# Reshaping a minibinder against PurS

The target is the phosphoribosylformylglycinamidine synthase subunit PurS from Nitrososphaerota.

Target sequence: MGRYLVVVTIENKEQVGDPEGETIKKDLIFRSGYSNVESVRSAKCYNIIINTETENEAEKEVTRLCDELRIYNPIVSNCSIGPITKLSK

Starting binder sequence: NNSDEDDAFLNRILDGVRSGLKEIRGEDAEVTPRVVYADDDFIIVFASVVKDGKEEPRMFRIKLAQ

Modelled complex:
Amino acid sequence: MGRYLVVVTIENKEQVGDPEGETIKKDLIFRSGYSNVESVRSAKCYNIIINTETENEAEKEVTRLCDELRIYNPIVSNCSIGPITKLSK
Amino acid sequence: NNSDEDDAFLNRILDGVRSGLKEIRGEDAEVTPRVVYADDDFIIVFASVVKDGKEEPRMFRIKLAQ
Repeated sequence: MGRYLVVVTIENKEQVGDPEGETIKKDLIFRSGYSNVESVRSAKCYNIIINTETENEAEKEVTRLCDELRIYNPIVSNCSIGPITKLSK
Repeated sequence: NNSDEDDAFLNRILDGVRSGLKEIRGEDAEVTPRVVYADDDFIIVFASVVKDGKEEPRMFRIKLAQ
């Protein structure tokens, strides 16, 4: 049995505008000089801690939760699972 | 060492997020950003934005160029 942190990110699809992300990107590049920032997307982020035997099981269970609980609107948003980190506790 | 450079980089990311959110919400907004995930490819930042006694959570996924 392992303890896993599963990051779930919900963000607008690429063709949908994201003015907040554009403003953040501009400030990161202009104020801090970080040209290595390729894109910034505003998102909803869920940090889910789950106990499963393997990382693959953690991914499958969180995928089920996201789809069955309908925590996002798939018409305008993408839901991505990952990264998954095994917690040392 | 790499730990000090990583901390400086992440702090500059957080400063940029704070600055951007203050631009959007106003300079009187209290913005408390923190990194919730980071690797070589991307960073996820959570920010608590407090304005007029009202807290609003914001989250950003920042993709890094390879």

All structures and binding outcomes described here are computed, not measured.

## The pairing strand and the tail

The first candidate is A65K, in the binder's tail, where alanine rests against target N36 and shares a backbone hydrogen bond with it. The prediction is that A65K makes the binder more potent at binding than the starting design. Lysine keeps those contacts, hydrogen-bonds to the backbone of target S35 and lies along target V37 and E38. Its length probably lets it cover surface that alanine cannot reach. A65K is carried forward.

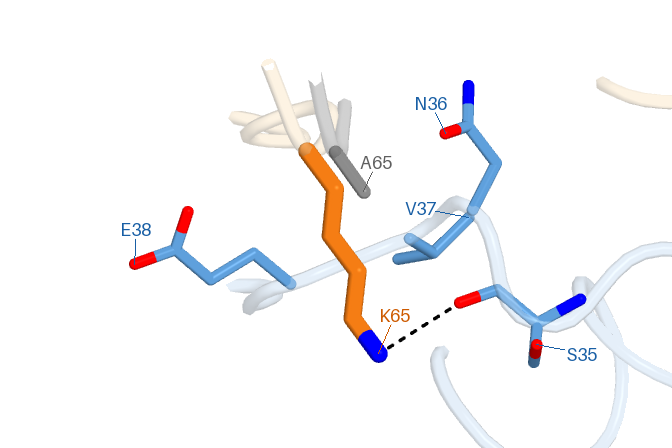
A65K is shown with the old binder laid onto the new pose, the old side chain in gray, the new one in orange and target S35, N36, V37 and E38 in blue. Throughout, dashed lines are the polar contacts of just the one model drawn; a bond that most other predictions lack is treated as absent in the text.

R61K alters the binder's third strand, which pairs with a target strand. Here arginine forms a salt bridge with target E11 and a backbone hydrogen bond with target R41. Predicted affinity comes out flat against the best design so far. Lysine keeps the backbone bond but loses the salt bridge, suggesting that this charge pair adds little. The binder retains R61.

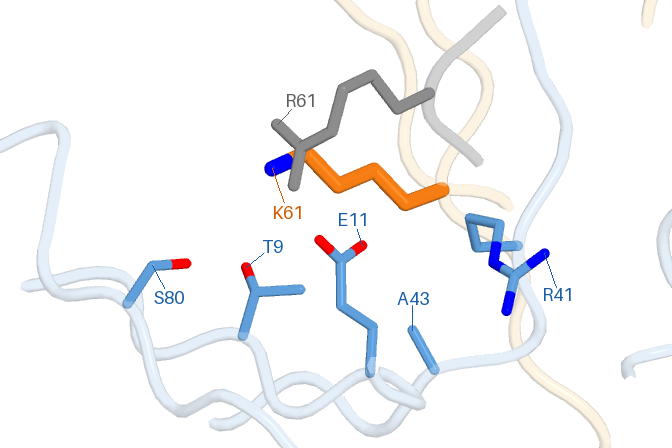
R61K is shown with target T9, E11, R41 and A43.

L64Y sits at the end of that strand, where leucine only grazes target N36, V37 and E38. For this mutation, the model reports impaired binding. Tyrosine settles against target V37, but binder I13, on the first helix, loses contact with target L28. The bulky ring may gain its local contact by disturbing the helix's fit. L64 stays.

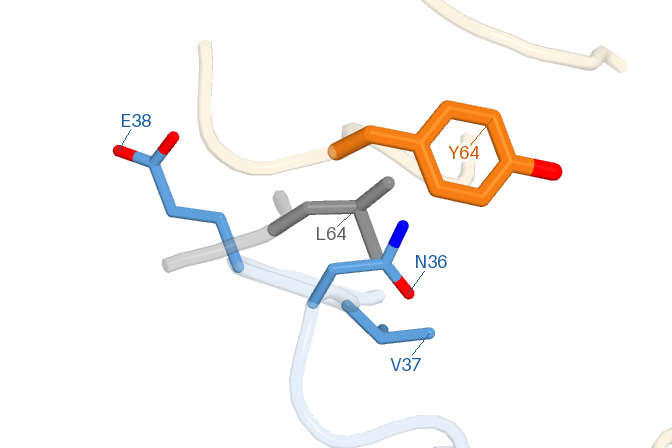
L64Y is shown beside target N36, V37 and E38.

R58S+F60H changes two residues of the same strand. Binder R58 forms a salt bridge with target E20 and leans on target K44, while binder F60 nestles among target E20, I24, V40 and S42. With the best design so far as the baseline, the pair sharply lowers predicted affinity. No reliable bound arrangement emerges, so there are no new contacts to read. Removing a charge pair while making a packed ring smaller and more polar plausibly undermines this patch, though the two effects cannot be separated. Both mutations are dropped.

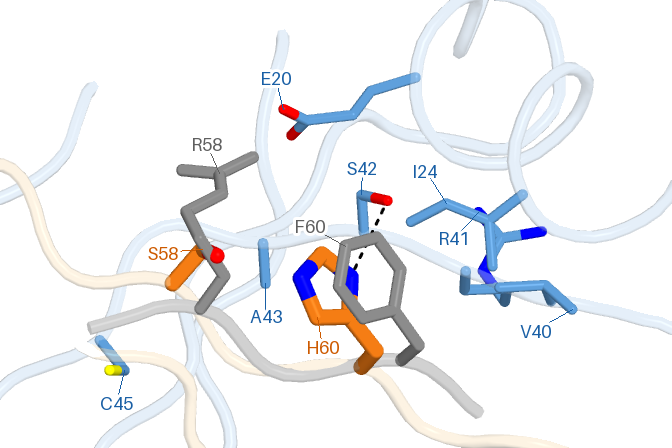
R58S+F60H is shown with target E20, I24, V40, S42 and their neighbors.

## The helix and the two ends of the strand

F9L+E23Q lies on the binder's first helix, where F9 touches target Y34 and E23 sits near the similarly negative target D27. The pair is expected to leave the binder about as potent at binding as the best design so far. Binder L9 still meets Y34, while Q23 merely brushes target T23 and D27. Binder I13 and L64 also reach Y34, and binder S19 hydrogen-bonds to D27. The contacts do not explain why these additions and the relief of charge repulsion bring no gain. Neither mutation is kept.

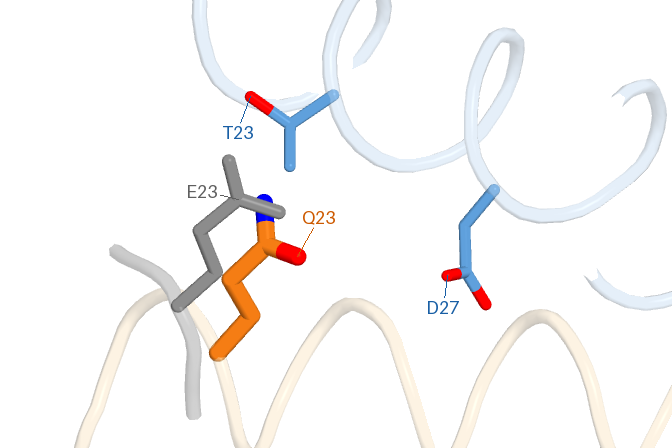
E23Q is shown near target T23 and D27.

P57L comes at the start of the pairing strand, where proline makes only glancing contact with target K44 and C45. Predicted affinity goes up. Leucine forms a backbone hydrogen bond with target C45 and packs against C45 and N47. Proline has no backbone NH to donate and fits poorly in many strands, so replacing it probably lets the pairing run farther. P57L is carried forward.

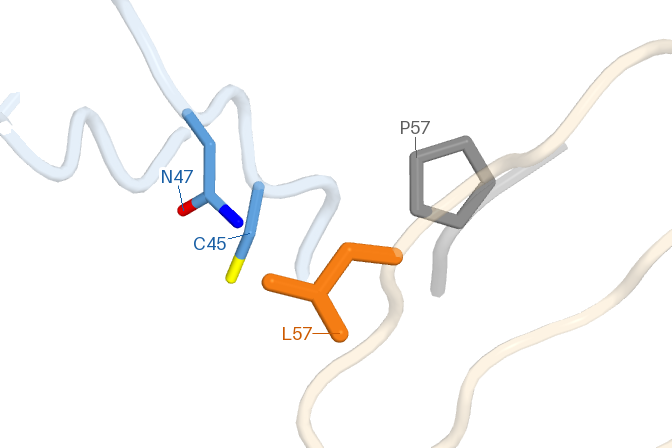
P57L is shown with target C45 and N47.

R12N shortens a helix residue that touches target S32 and hydrogen-bonds to its backbone. The model reports essentially unaltered binding. Asparagine loses that bond and only skims target L28, S32 and Y34. The arginine's bond seems dispensable, perhaps because water can replace it. R12 remains.

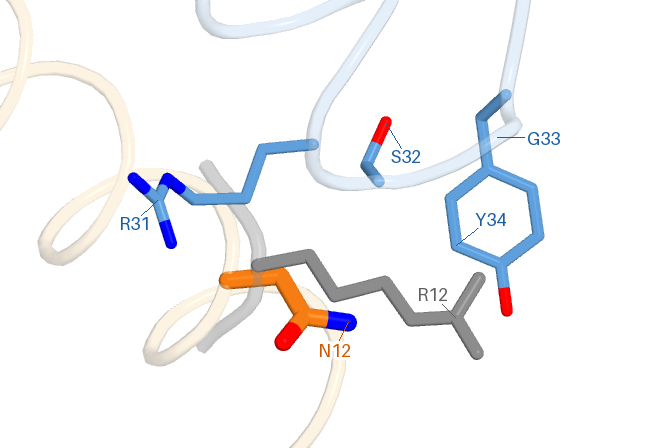
R12N is shown with target R31, S32, G33 and Y34.

K63S returns to the strand, where lysine makes backbone hydrogen bonds with target E38 and S39, and its side chain lies against E38 in a salt bridge. Relative to the best design so far, K63S keeps computed affinity near baseline. Serine preserves the backbone bonds and gives up the side-chain contacts, while binder L64 gains contact with target V37. As at binder position 61, backbone pairing appears to matter more than the salt bridge. K63 is retained.

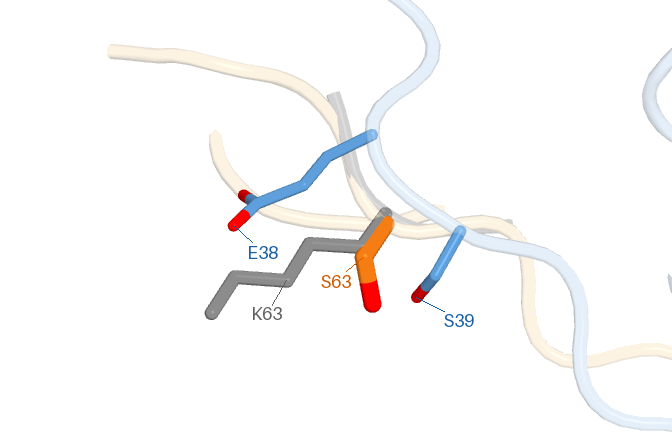
K63S is shown opposite target E38 and S39.

## The surfaces around target I24 and C45

F9Y+G20L+F60L spans helix and strand. Binder F9 rests on target Y34, G20 scarcely reaches target T23, I24 and D27, and F60 fits among target E20, I24, V40 and S42. Together, the mutations are predicted to make the binder less potent at binding than the best design so far.

Binder Y9 adds a hydrogen bond to target N36, and L20 presses on target I24 and D27, but L60 loses target E20 and V40. Helix contacts also shift: binder E23 gains a salt bridge with target R31, binder S19 loses its bond to R31, and binder I24 parts from target E20 and T23. Losing the ring at position 60 or crowding position 20 could be responsible, but neither is isolated. All three mutations are discarded.

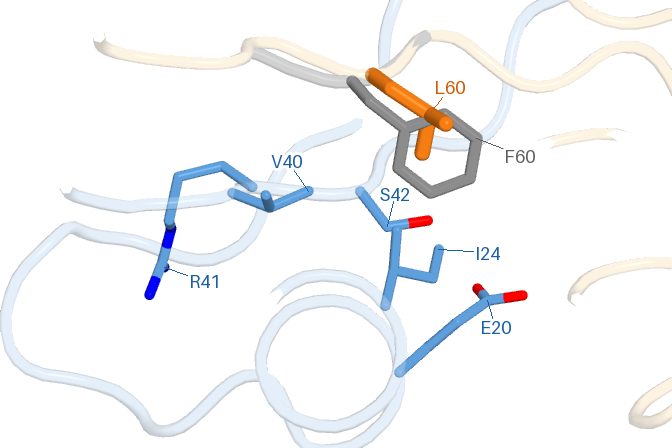
F60L is shown among target E20, I24, V40, R41 and S42.

L57I replaces the leucine that bonds to the backbone of target C45 and touches C45 and N47. Predicted affinity stays level. Isoleucine keeps both interactions with C45 but no longer reaches N47. This supports the idea that the earlier gain comes from the backbone bond and packing at C45 more than from leucine's exact shape. L57 stays.

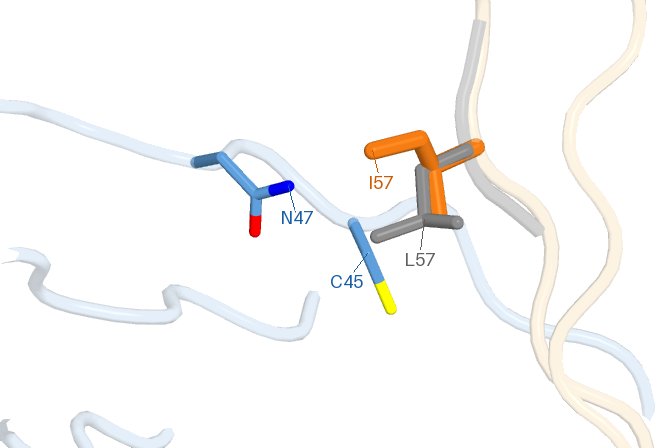
L57I is shown next to target C45 and N47.

M59Q+F60Y changes neighbors in mid-strand. Binder M59 touches target T9 and A43 and pairs with the A43 backbone, while F60 occupies the patch formed by target E20, I24, V40 and S42. The model reports improved binding for this pair. Glutamine keeps only the backbone bond, whereas tyrosine preserves the ring's packing and adds a hydrogen bond to E20. Binder I24 also meets target I24, and binder F46 meets target C45. A hydroxyl that engages an acid without sacrificing aromatic packing is a plausible explanation, although Q59 may contribute. Both mutations are carried forward.

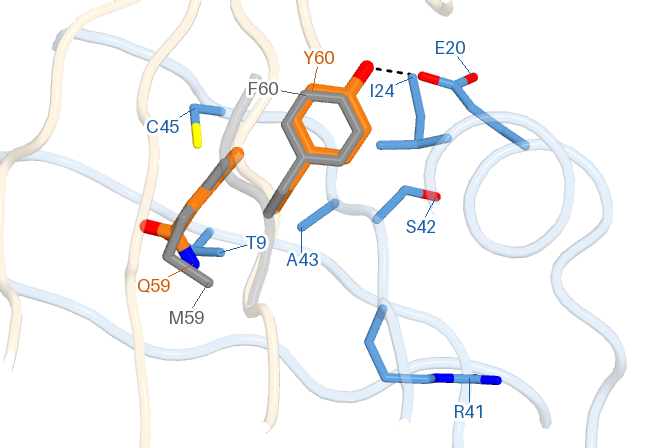
M59Q+F60Y is shown with target T9, E20, I24, S42, A43 and their neighbors.

## The helix face from target Y34 to T23

F9W enlarges the binder ring that lies against target Y34. With the best design so far as the baseline, modelled affinity holds about steady. Tryptophan touches the same tyrosine, and binder S19 gains a hydrogen bond to target D27. The larger ring finds no new partner, which may be why it adds nothing evident. F9 is kept.

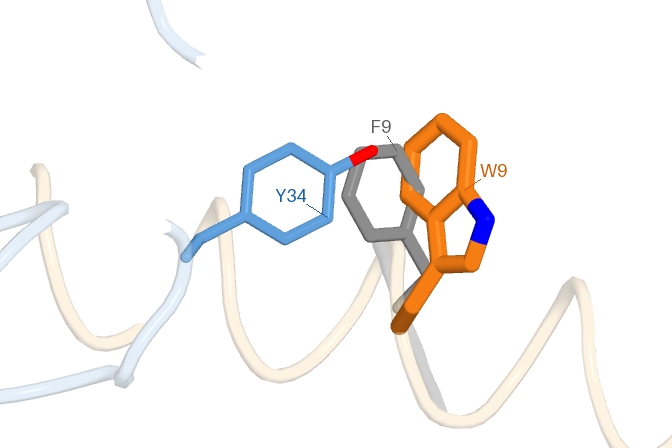
F9W is shown against target Y34.

The next candidate is N1S+G20T+Y37F. Binder N1, at the chain's start, and Y37, in the first strand, have no lasting contact with the target, while G20 lightly brushes target T23, I24 and D27. The combination is expected to make the binder more potent at binding than the best design so far.

Threonine packs against those same target residues and hydrogen-bonds to D27, while S1 and F37 still make no stable contact. Binder L64 gains target V37, although binder I24 loses target E20 and I24, and binder I62 loses target L28. With a methyl and a hydroxyl, threonine seems suited to this partly nonpolar, partly acidic surface. It is the likeliest contributor, but indirect effects of the other mutations cannot be excluded. All three are carried forward.

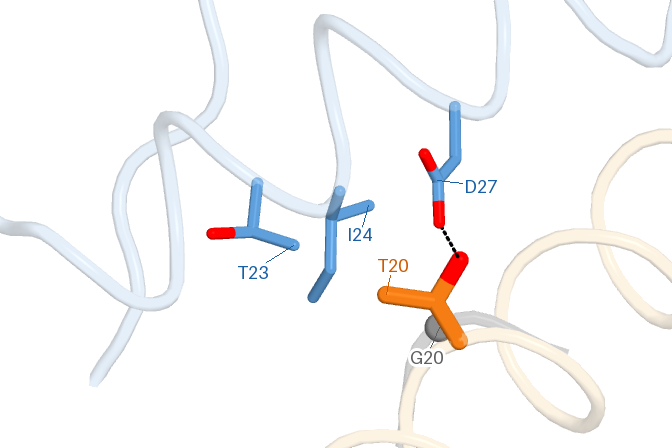
G20T is shown with target T23, I24 and D27.

F9L, now on its own, removes the binder ring resting on target Y34. Predicted affinity is essentially flat. Leucine maintains the contact, while binder R12 lets go of Y34, binder L64 switches from target V37 to Y34, and binder K65 reaches V37. An aliphatic side chain apparently serves about as well as an aromatic one here. The mutation is not adopted.

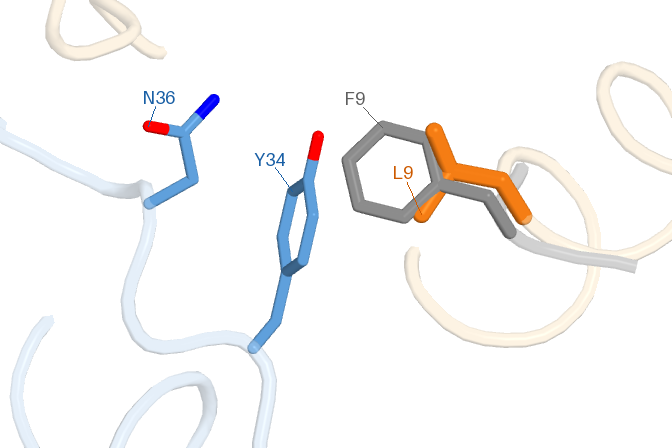
F9L is shown near target Y34 and N36.

R12K+V17L changes two helix residues. Binder R12 now lies against target Y34 and hydrogen-bonds to it, while V17 hardly reaches target I24 and L28. The model returns about the same binding as for the best design so far. Lysine touches Y34 without the hydrogen bond, and leucine packs against target I24. Binder T20 gains a bond to target R31, and binder F46 loses target C45. These changes may offset one another or simply be minor. Neither mutation is kept.

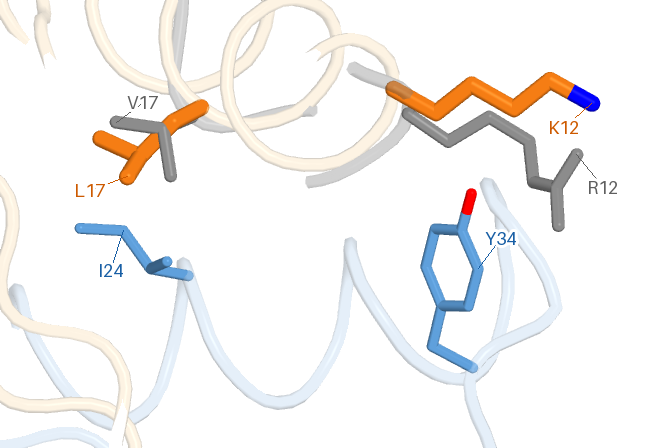
R12K+V17L is shown with target I24 and Y34.

S19Y replaces a helix serine that just grazes target R31. Compared with the best design so far, it leaves predicted affinity near baseline. Tyrosine lies against R31, binder R12 bonds to the backbone of target S32, and binder I24 regains target E20. Packing against a flexible arginine may offer little net benefit. S19 stays.

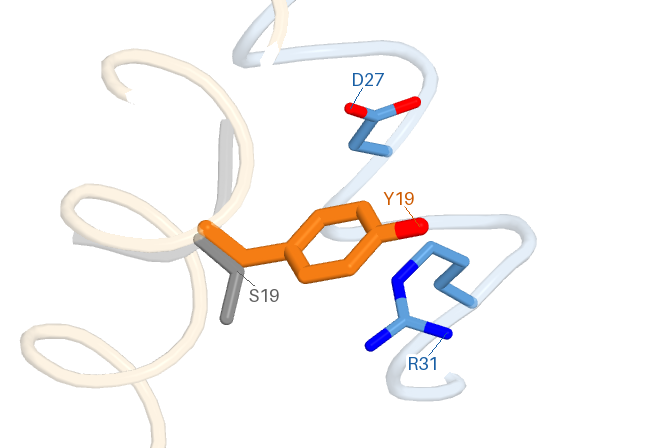
S19Y is shown beside target D27 and R31.

## The whole interface

The best design overall carries N1S+G20T+Y37F+P57L+M59Q+F60Y+A65K. It is predicted to bind far better than the starting design, and its interface is modelled with confidence.

Final binder sequence: SNSDEDDAFLNRILDGVRSTLKEIRGEDAEVTPRVVFADDDFIIVFASVVKDGKEELRQYRIKLKQ

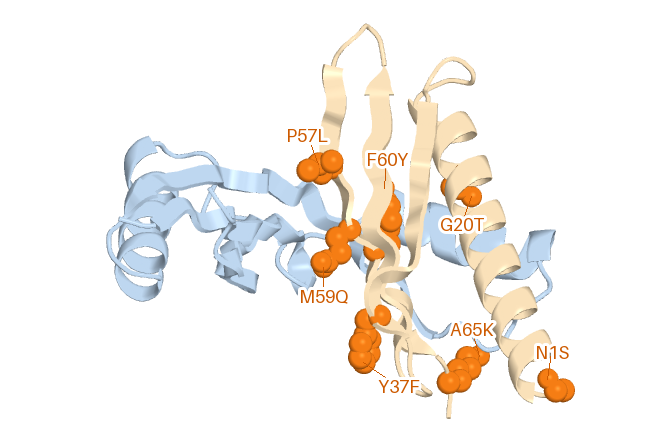
The final complex is shown with the target in pale blue, the binder in pale orange and the side chains that differ from the start as orange spheres.

The predictions favor a binder whose residues 57 to 65 pair, backbone to backbone, along the target from C45 to N36. Binder position 57 does well with leucine or isoleucine in place of proline, and position 65 does better with a long lysine than with alanine. The salt bridges from binder positions 61 and 63 each appear dispensable.

In mid-strand, the favored arrangement has an aromatic ring at binder position 60 over target I24, V40 and S42, with binder R25, R58 and Y60 all engaging target E20. On the helix, it has a small threonine at position 20 facing target D27. The preferences at 20, 58 and 60 are inferred from combined mutations. Binder position 9 meets target Y34 about equally well with leucine, phenylalanine or tryptophan.

The predictions argue against tyrosine at binder position 64, against leucines at 20 and 60 together with tyrosine at 9, and most strongly against combining serine at 58 with histidine at 60.